Designing a nanobody against ThiS

The site on ThiS, a thiamine biosynthesis protein from Bacteroidota, mixes small hydrophobic side chains with lysines and backbone polar groups. A binder has to cover greasy surface without stranding charges or hydrogen-bonding groups away from water. All structures and binding effects here are computed, not measured in a laboratory.

Target sequence: MEVIVNNERTPITSNKLSALLDQLNIKESKGVAVAINDRVLPKKHWPTQTLKDQDKVTIIRATQGG

Starting nanobody: QVQLVESGGGLVQAGGSLTLSCVASGRTSFILVMGWFRQAPGKEREFVAAIDTIDGSTNYADSVKGRFTISRDDAKNTVYLQMNSLKPEETAVYYCAATVFDDDIPSESMYQYWGQGTQVTVSS

Predicted starting complex, target first:
């Protein structure tokens, strides 16, 4: 199965968001936000969130405002 | 773009109450947390309260716990700050702020969008 992470096709072997974040080497959640299909997901929901084939995953890192 | 507009500021006697409102417009689907900061004359801007727009969880500065209540009207993209038992030292410009991030909620550096501020003056 694959998902689309920041507009790039990304093969995944697990349907868990936590596995995707591990695959992307995102070890710290501080300053990171995730949206699935243009809907922001609170961090408390990350451990239980599953993914479907072709889901759009947007990963946002804190930057300077603007 | 997201715009935040505050209202409800004004003059109130010590011990009195005010309710501030903040209306968000624009691309509000990228707002996860909305909150309030305040800046008294000559001081750094400080965190007051915030609410998670998805699960409704709240955070308060210790100085306002039990007296201030933050709430949200899901239908109107509006957040309210009910301020009770106001003290003269709470005279400040109150700013609405919003962010996509749900960590370091008291840190103003995590907030991407800011209102123009509304003046609250508490007289003794």
């Amino acid at each position: 199965m694959e998902v689309i992470v920041n507009n790039e096709r990304t093969p995944i072997t697990s349907n868990k968001l936590s596995a995707l974040l591990d695959q992307l080497n995102i070890k710290e959640s501080k300053g990171v936000a995730v949206a699935i299909n243009d809907r922001v997901l609170p961090k408390k929901h990350w451990p239980t969130q599953t993914l479907k084939d072709q889901d759009k995953v947007t990963i946002i890192r804190a930057t300077q405002g603007g | 773009q997201v715009q935040l507009v505050e209202s409800g500021g004004g003059l109130v006697q010590a011990g009195g109450s005010l309710t501030l409102s903040c209306v968000a417009s624009g691309r509000t689907s990228f707002i996860l947390v909305m909150g309030w900061f305040r800046q008294a004359p000559g001081k750094e801007r400080e965190f007051v309260a915030a609410i998670d727009t998805i699960d409704g969880s709240t955070n308060y500065a210790d100085s306002v716990k039990g007296r201030f209540t933050i709430s949200r009207d899901d239908a109107k993209n509006t957040v309210y700050l009910q301020m009770n038992s106001l003290k003269p030292e709470e005279t400040a410009v109150y700013y609405c702020a919003a962010t996509v991030f749900d960590d370091d909620i008291p840190s103003e550096s995590m907030y991407q969008y800011w209102g123009q501020g509304t003046q609250v003056t508490v007289s003794s």

Numbering runs sequentially along each chain, without an antibody scheme. Replacements are always in the binder, and each mutant is compared with the working design, the best so far.

1. What happens to predicted binding when the binder carries F101I? Result: It deteriorates sharply. In CDR3, the F101 ring lies against target G31, V32, A33, I60, R61 and A62, whereas the mutant cannot be placed reliably. Isoleucine is also hydrophobic, but probably too short and branched to cover this patch.

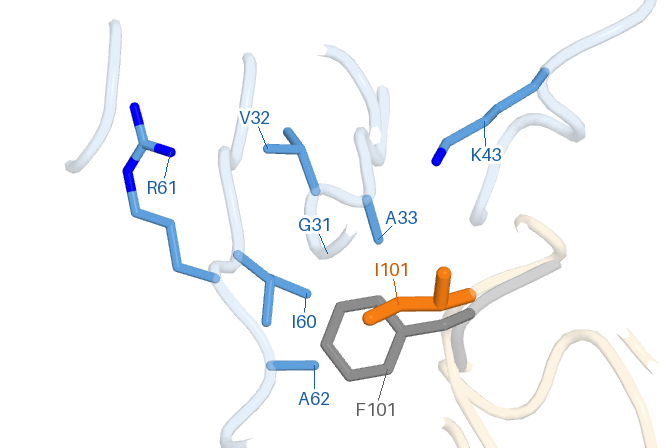
F101I near target G31, A33, I60 and A62, with the old side chain gray, the new one orange and target residues blue. In every panel, a dashed line is a polar contact in that particular model; some don't hold up in repeat predictions, and the text doesn't count them.

2. True or false: F101Y with D102T would favor binding. Result: False; predicted binding falls steeply, with no dependable pose. Tyrosine adds a hydroxyl to the ring at a largely nonpolar patch. Threonine removes the CDR3 carboxylate that pairs with target K43 and hydrogen-bonds to its backbone. Either change could be responsible.

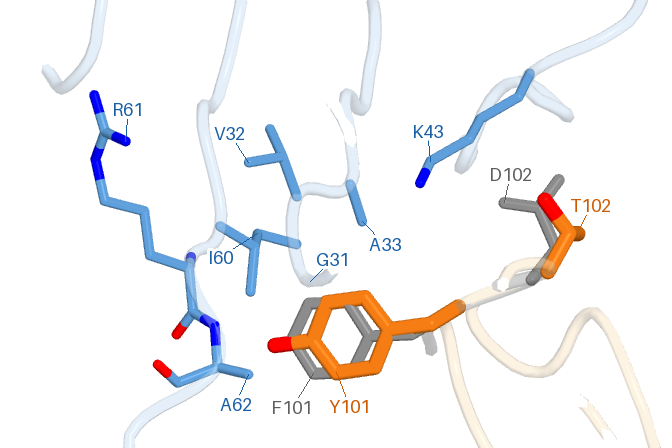
F101Y and D102T beside target A33, K43 and I60.

3. Do D102G and D103K make this a weaker binder? Result: Yes, much weaker in the prediction, which finds no settled pose. Both aspartates form salt bridges with target K43, and D103 also meets target K30 and hydrogen-bonds to the G31 backbone. Removing both acids and bringing a positive charge toward two lysines plausibly turns attraction into repulsion.

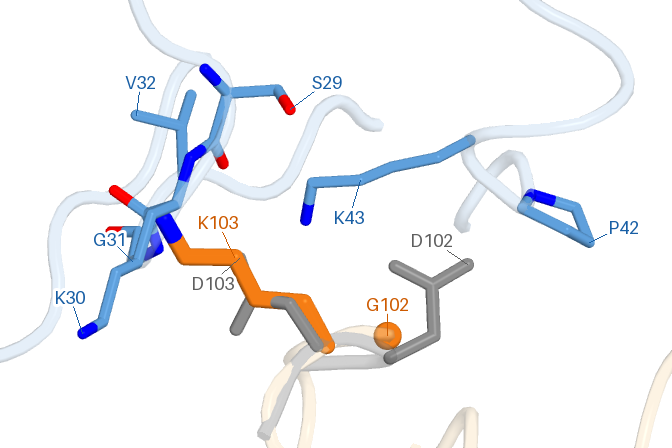
D102G and D103K, laid onto the earlier design's pose, near target K30, G31 and K43.

4. Would I54M with F101V hurt the binder's grip? Result: Yes, it is expected to weaken greatly, and the pose becomes uncertain. I54, in CDR2, rests on target P42, and methionine is a more flexible substitute. Valine is smaller than the isoleucine tried at 101, so losing the ring could suffice, though I54M may contribute.

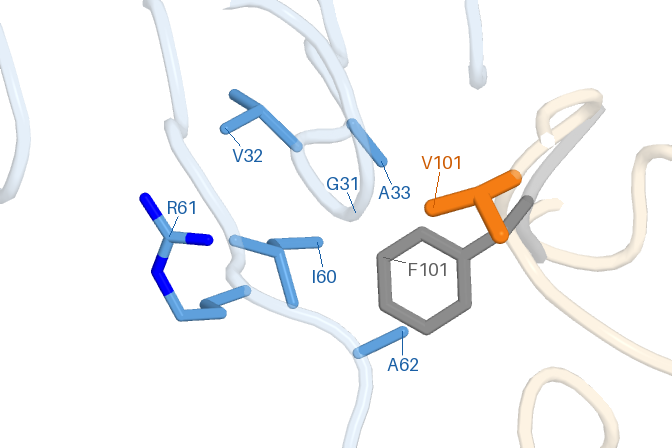
F101V near target G31, A33, I60 and A62.

5. What happens to predicted binding with D55W and F101I? Result: It drops heavily, leaving no credible pose. Tryptophan cannot make the salt bridge that D55, in CDR2, forms with target K44. Since F101I is damaging alone, this shows only that tryptophan does not rescue it.

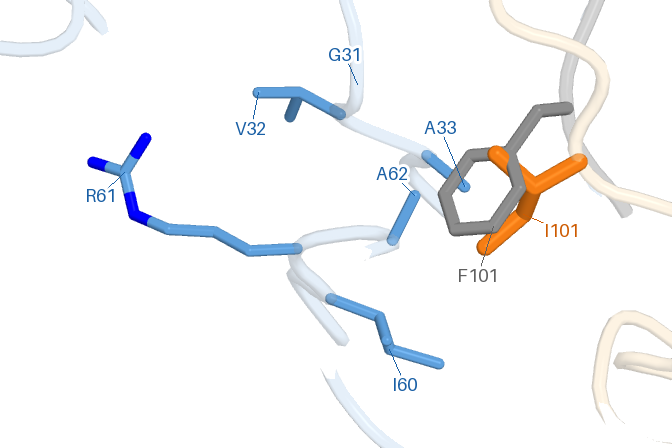
F101I beside target V32, A33, I60 and R61.

6. True or false: L32R would favor binding. Result: False; it is predicted to disfavor binding strongly. L32, in CDR1, sits against target V40 and P42, but the arginine mutant has no trustworthy placement. A long, positive side chain may be ill suited to a nonpolar spot near target K43 and K44.

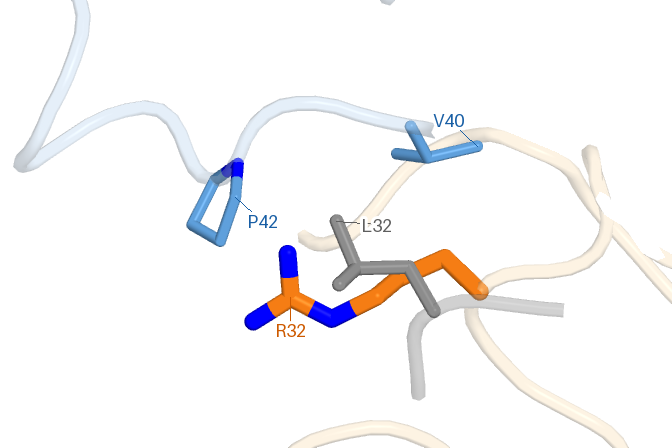
L32R beside target V40 and P42.

7. Does D102Y make this a weaker binder? Result: Yes, computed binding is far weaker and the pose is unresolved. This replacement isolates position 102, where aspartate engages both the side chain and backbone of target K43. A bulky neutral ring probably cannot reproduce that polar fit.

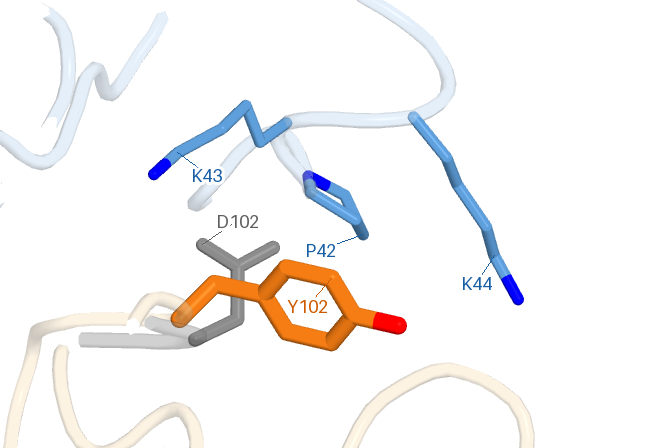
D102Y near target P42, K43 and K44.

8. Would S29G hurt the binder's grip? Result: No, it is predicted to improve it greatly. The CDR1 serine only grazes target D38 and V40, while glycine makes a backbone-to-backbone hydrogen bond with V40. Shedding the side chain may let the loop settle closer. S29G enters the working design.

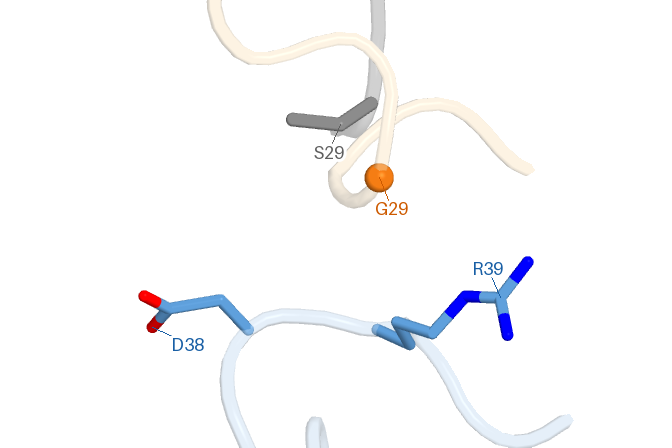
S29G near target D38 and R39.

9. What happens to predicted binding with D55E and V100Y? Result: It deteriorates greatly. E55 keeps the salt bridge to target K44 and adds a hydrogen bond to target H45. In CDR3, however, V100 nestles against target A33, V40 and I60, and tyrosine retains only I60. An oversized ring is the likelier cause, although the replacements are not separated.

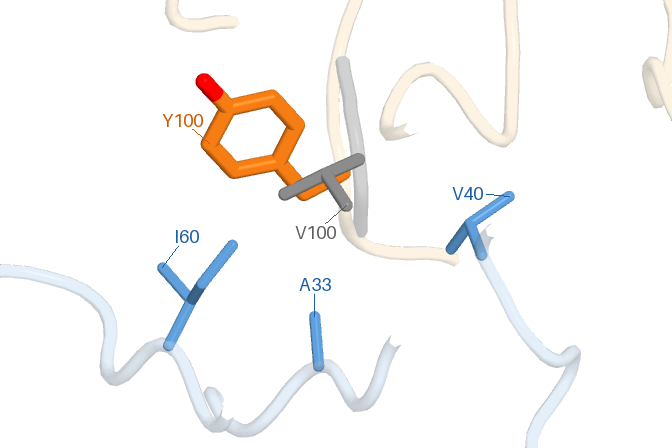
V100Y beside target A33, V40 and I60.

10. True or false: L32E with I54T would favor binding. Result: False; modelled binding declines. E32 still meets target V40 and P42, and T54 still meets P42, so lost contacts do not explain it. Holding a charge or a hydroxyl against nonpolar surface may carry a cost.

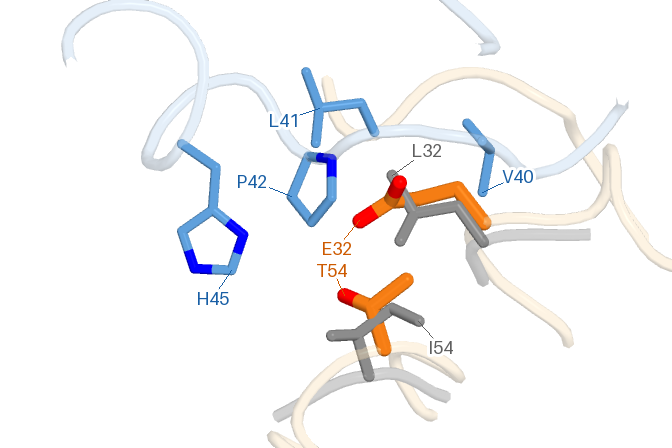
L32E and I54T near target V40, P42 and H45.

11. Do G29D and D55T make this a weaker binder? Result: No, predicted binding is about unchanged. D29 loses the backbone bond to target V40 and only brushes it and D38. T55 trades the salt bridge with target K44 for packing against P42 and K44. The effects may offset, but neither lost bond appears indispensable. The working design keeps G29 and D55.

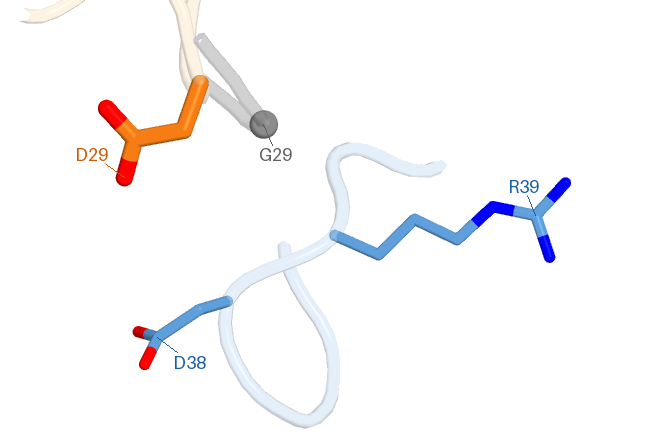
G29D near target D38 and R39.

12. Would D55E with D102P hurt the binder's grip? Result: Yes, a large loss is predicted, with no stable placement. Glutamate preserves the charge facing target K44, as in mutant 9. Proline removes the acid that engages target K43 and constrains the backbone, making it the stronger suspect.

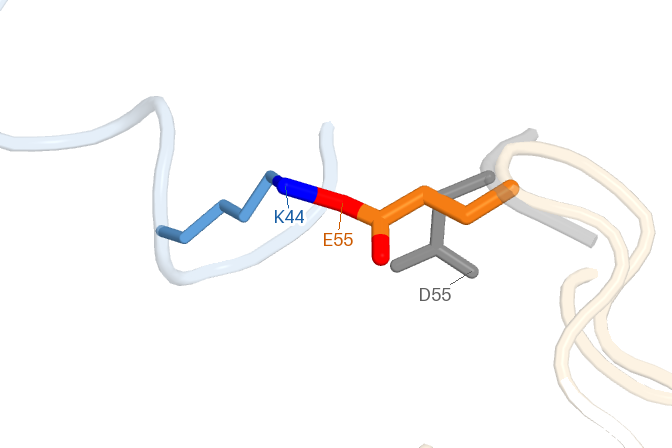
D55E beside target K44.

13. What happens to predicted binding with R27L and D102L? Result: It worsens drastically, and the pose is in doubt. R27, in CDR1, forms a salt bridge with target D38 while lying near the like-charged target K56. Leucine removes both the attraction and the repulsion. Because D102L also gives up the polar bonds to target K43, the value of R27 remains unknown.

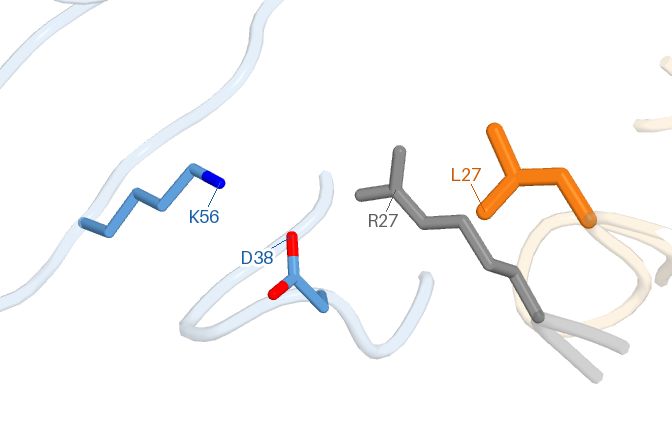
R27L near target D38 and K56.

14. True or false: D103N would favor binding. Result: False; it is expected to weaken binding. Aspartate touches target K30, hydrogen-bonds to the G31 backbone and pairs with K43, whereas asparagine only skims all three. The two are nearly the same shape, so the negative charge probably matters.

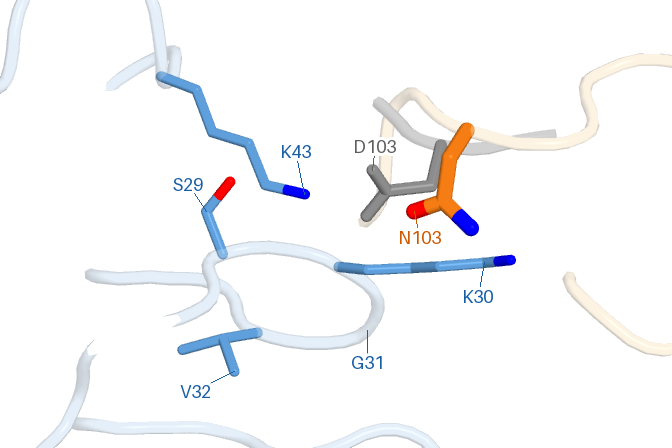
D103N beside target K30, G31 and K43.

15. Do L32Q and D102E make this a weaker binder? Result: No, a stronger one in the prediction. Q32 has only slight contact with the target V40 and P42 that leucine lay against. E102 keeps the backbone hydrogen bond to target K43 and leans on that residue, but loses the salt bridge. Binder D55 also stops packing against target K44. These contacts do not explain the gain, and neither replacement can be credited alone. Both join the working design.

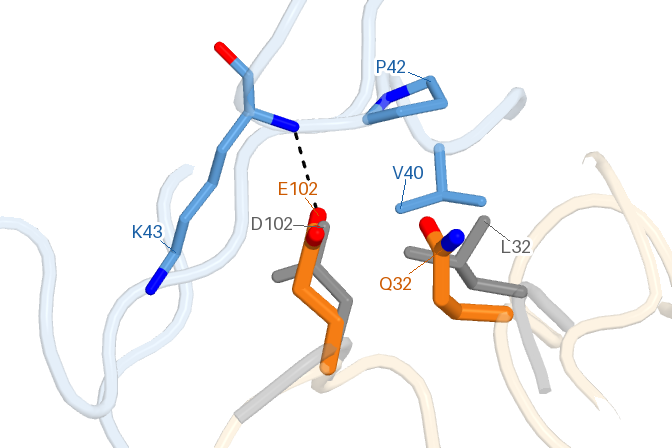
L32Q and D102E near target V40, P42 and K43.

16. Would V100G hurt the binder's grip? Result: Yes, modelled binding weakens. Valine covers target A33, V40 and I60, while glycine loses I60 and scarcely reaches the others. Removing the side chain probably leaves a hydrophobic gap and may loosen the loop.

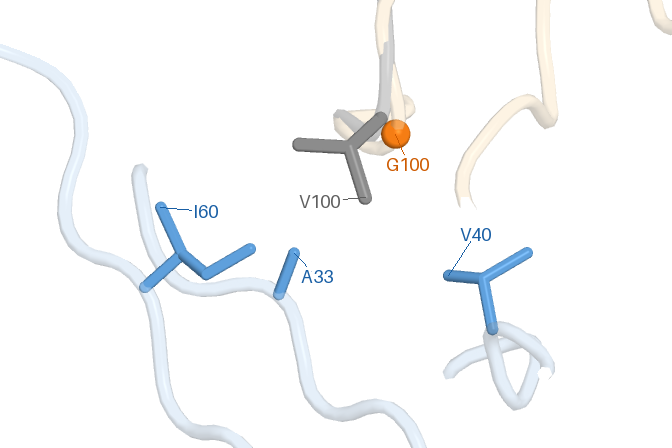
V100G beside target A33, V40 and I60.

17. What happens to predicted binding with V100P and Q112L? Result: It improves. Proline gives up target V40 but stays against A33 and I60, and its compact ring may steady CDR3. In the same loop, Q112 has no consistent target contact, and leucine just grazes target I60. Either could supply the gain, and both are kept.

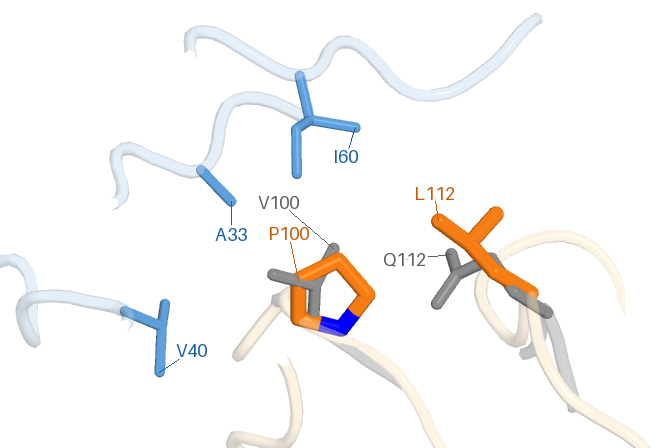
V100P and Q112L near target A33, V40 and I60.

The best design overall carries S29G, L32Q, V100P, D102E and Q112L. It is predicted to bind far better than the starting nanobody, with a confidently modelled interface.

Final sequence: QVQLVESGGGLVQAGGSLTLSCVASGRTGFIQVMGWFRQAPGKEREFVAAIDTIDGSTNYADSVKGRFTISRDDAKNTVYLQMNSLKPEETAVYYCAATPFEDDIPSESMYLYWGQGTQVTVSS

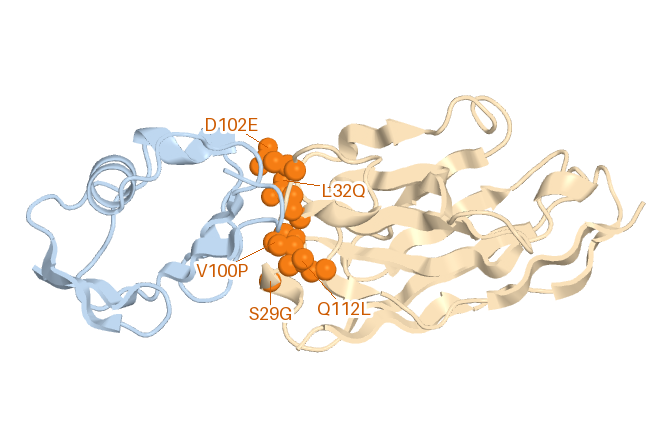
The final complex, with the target pale blue, the binder pale orange and side chains that differ from the start as orange spheres.

What does this target want from a binder? The predictions favor a CDR3 that puts hydrophobic residues beside acidic ones. Phenylalanine at 101 spans target G31 to A33 and I60 to A62, with a compact nonpolar residue, valine or proline, at 100 against target A33 and I60. Position 102 favors an acid that reaches the backbone of target K43, even without a salt bridge. Position 103 favors aspartate, between target K30 and K43.

In CDR1, glycine is favored over serine at 29, next to target V40. Position 32 accepts leucine or, alongside E102, glutamine, while position 55 in CDR2 appears able to do without its charge. Binder R27 on target D38, I54 on P42, M110 on A62, and F30 on A35, D38, T58 and I60 complete the interface, though none is tested alone.

The predictions argue against smaller branched residues at 101, neutral replacements for the acids at 102 and 103, glycine at 100 and arginine at 32. Tyrosine at 100 or 101, lysine at 103 and glutamate at 32 also look unfavorable, but each is seen only with a second replacement.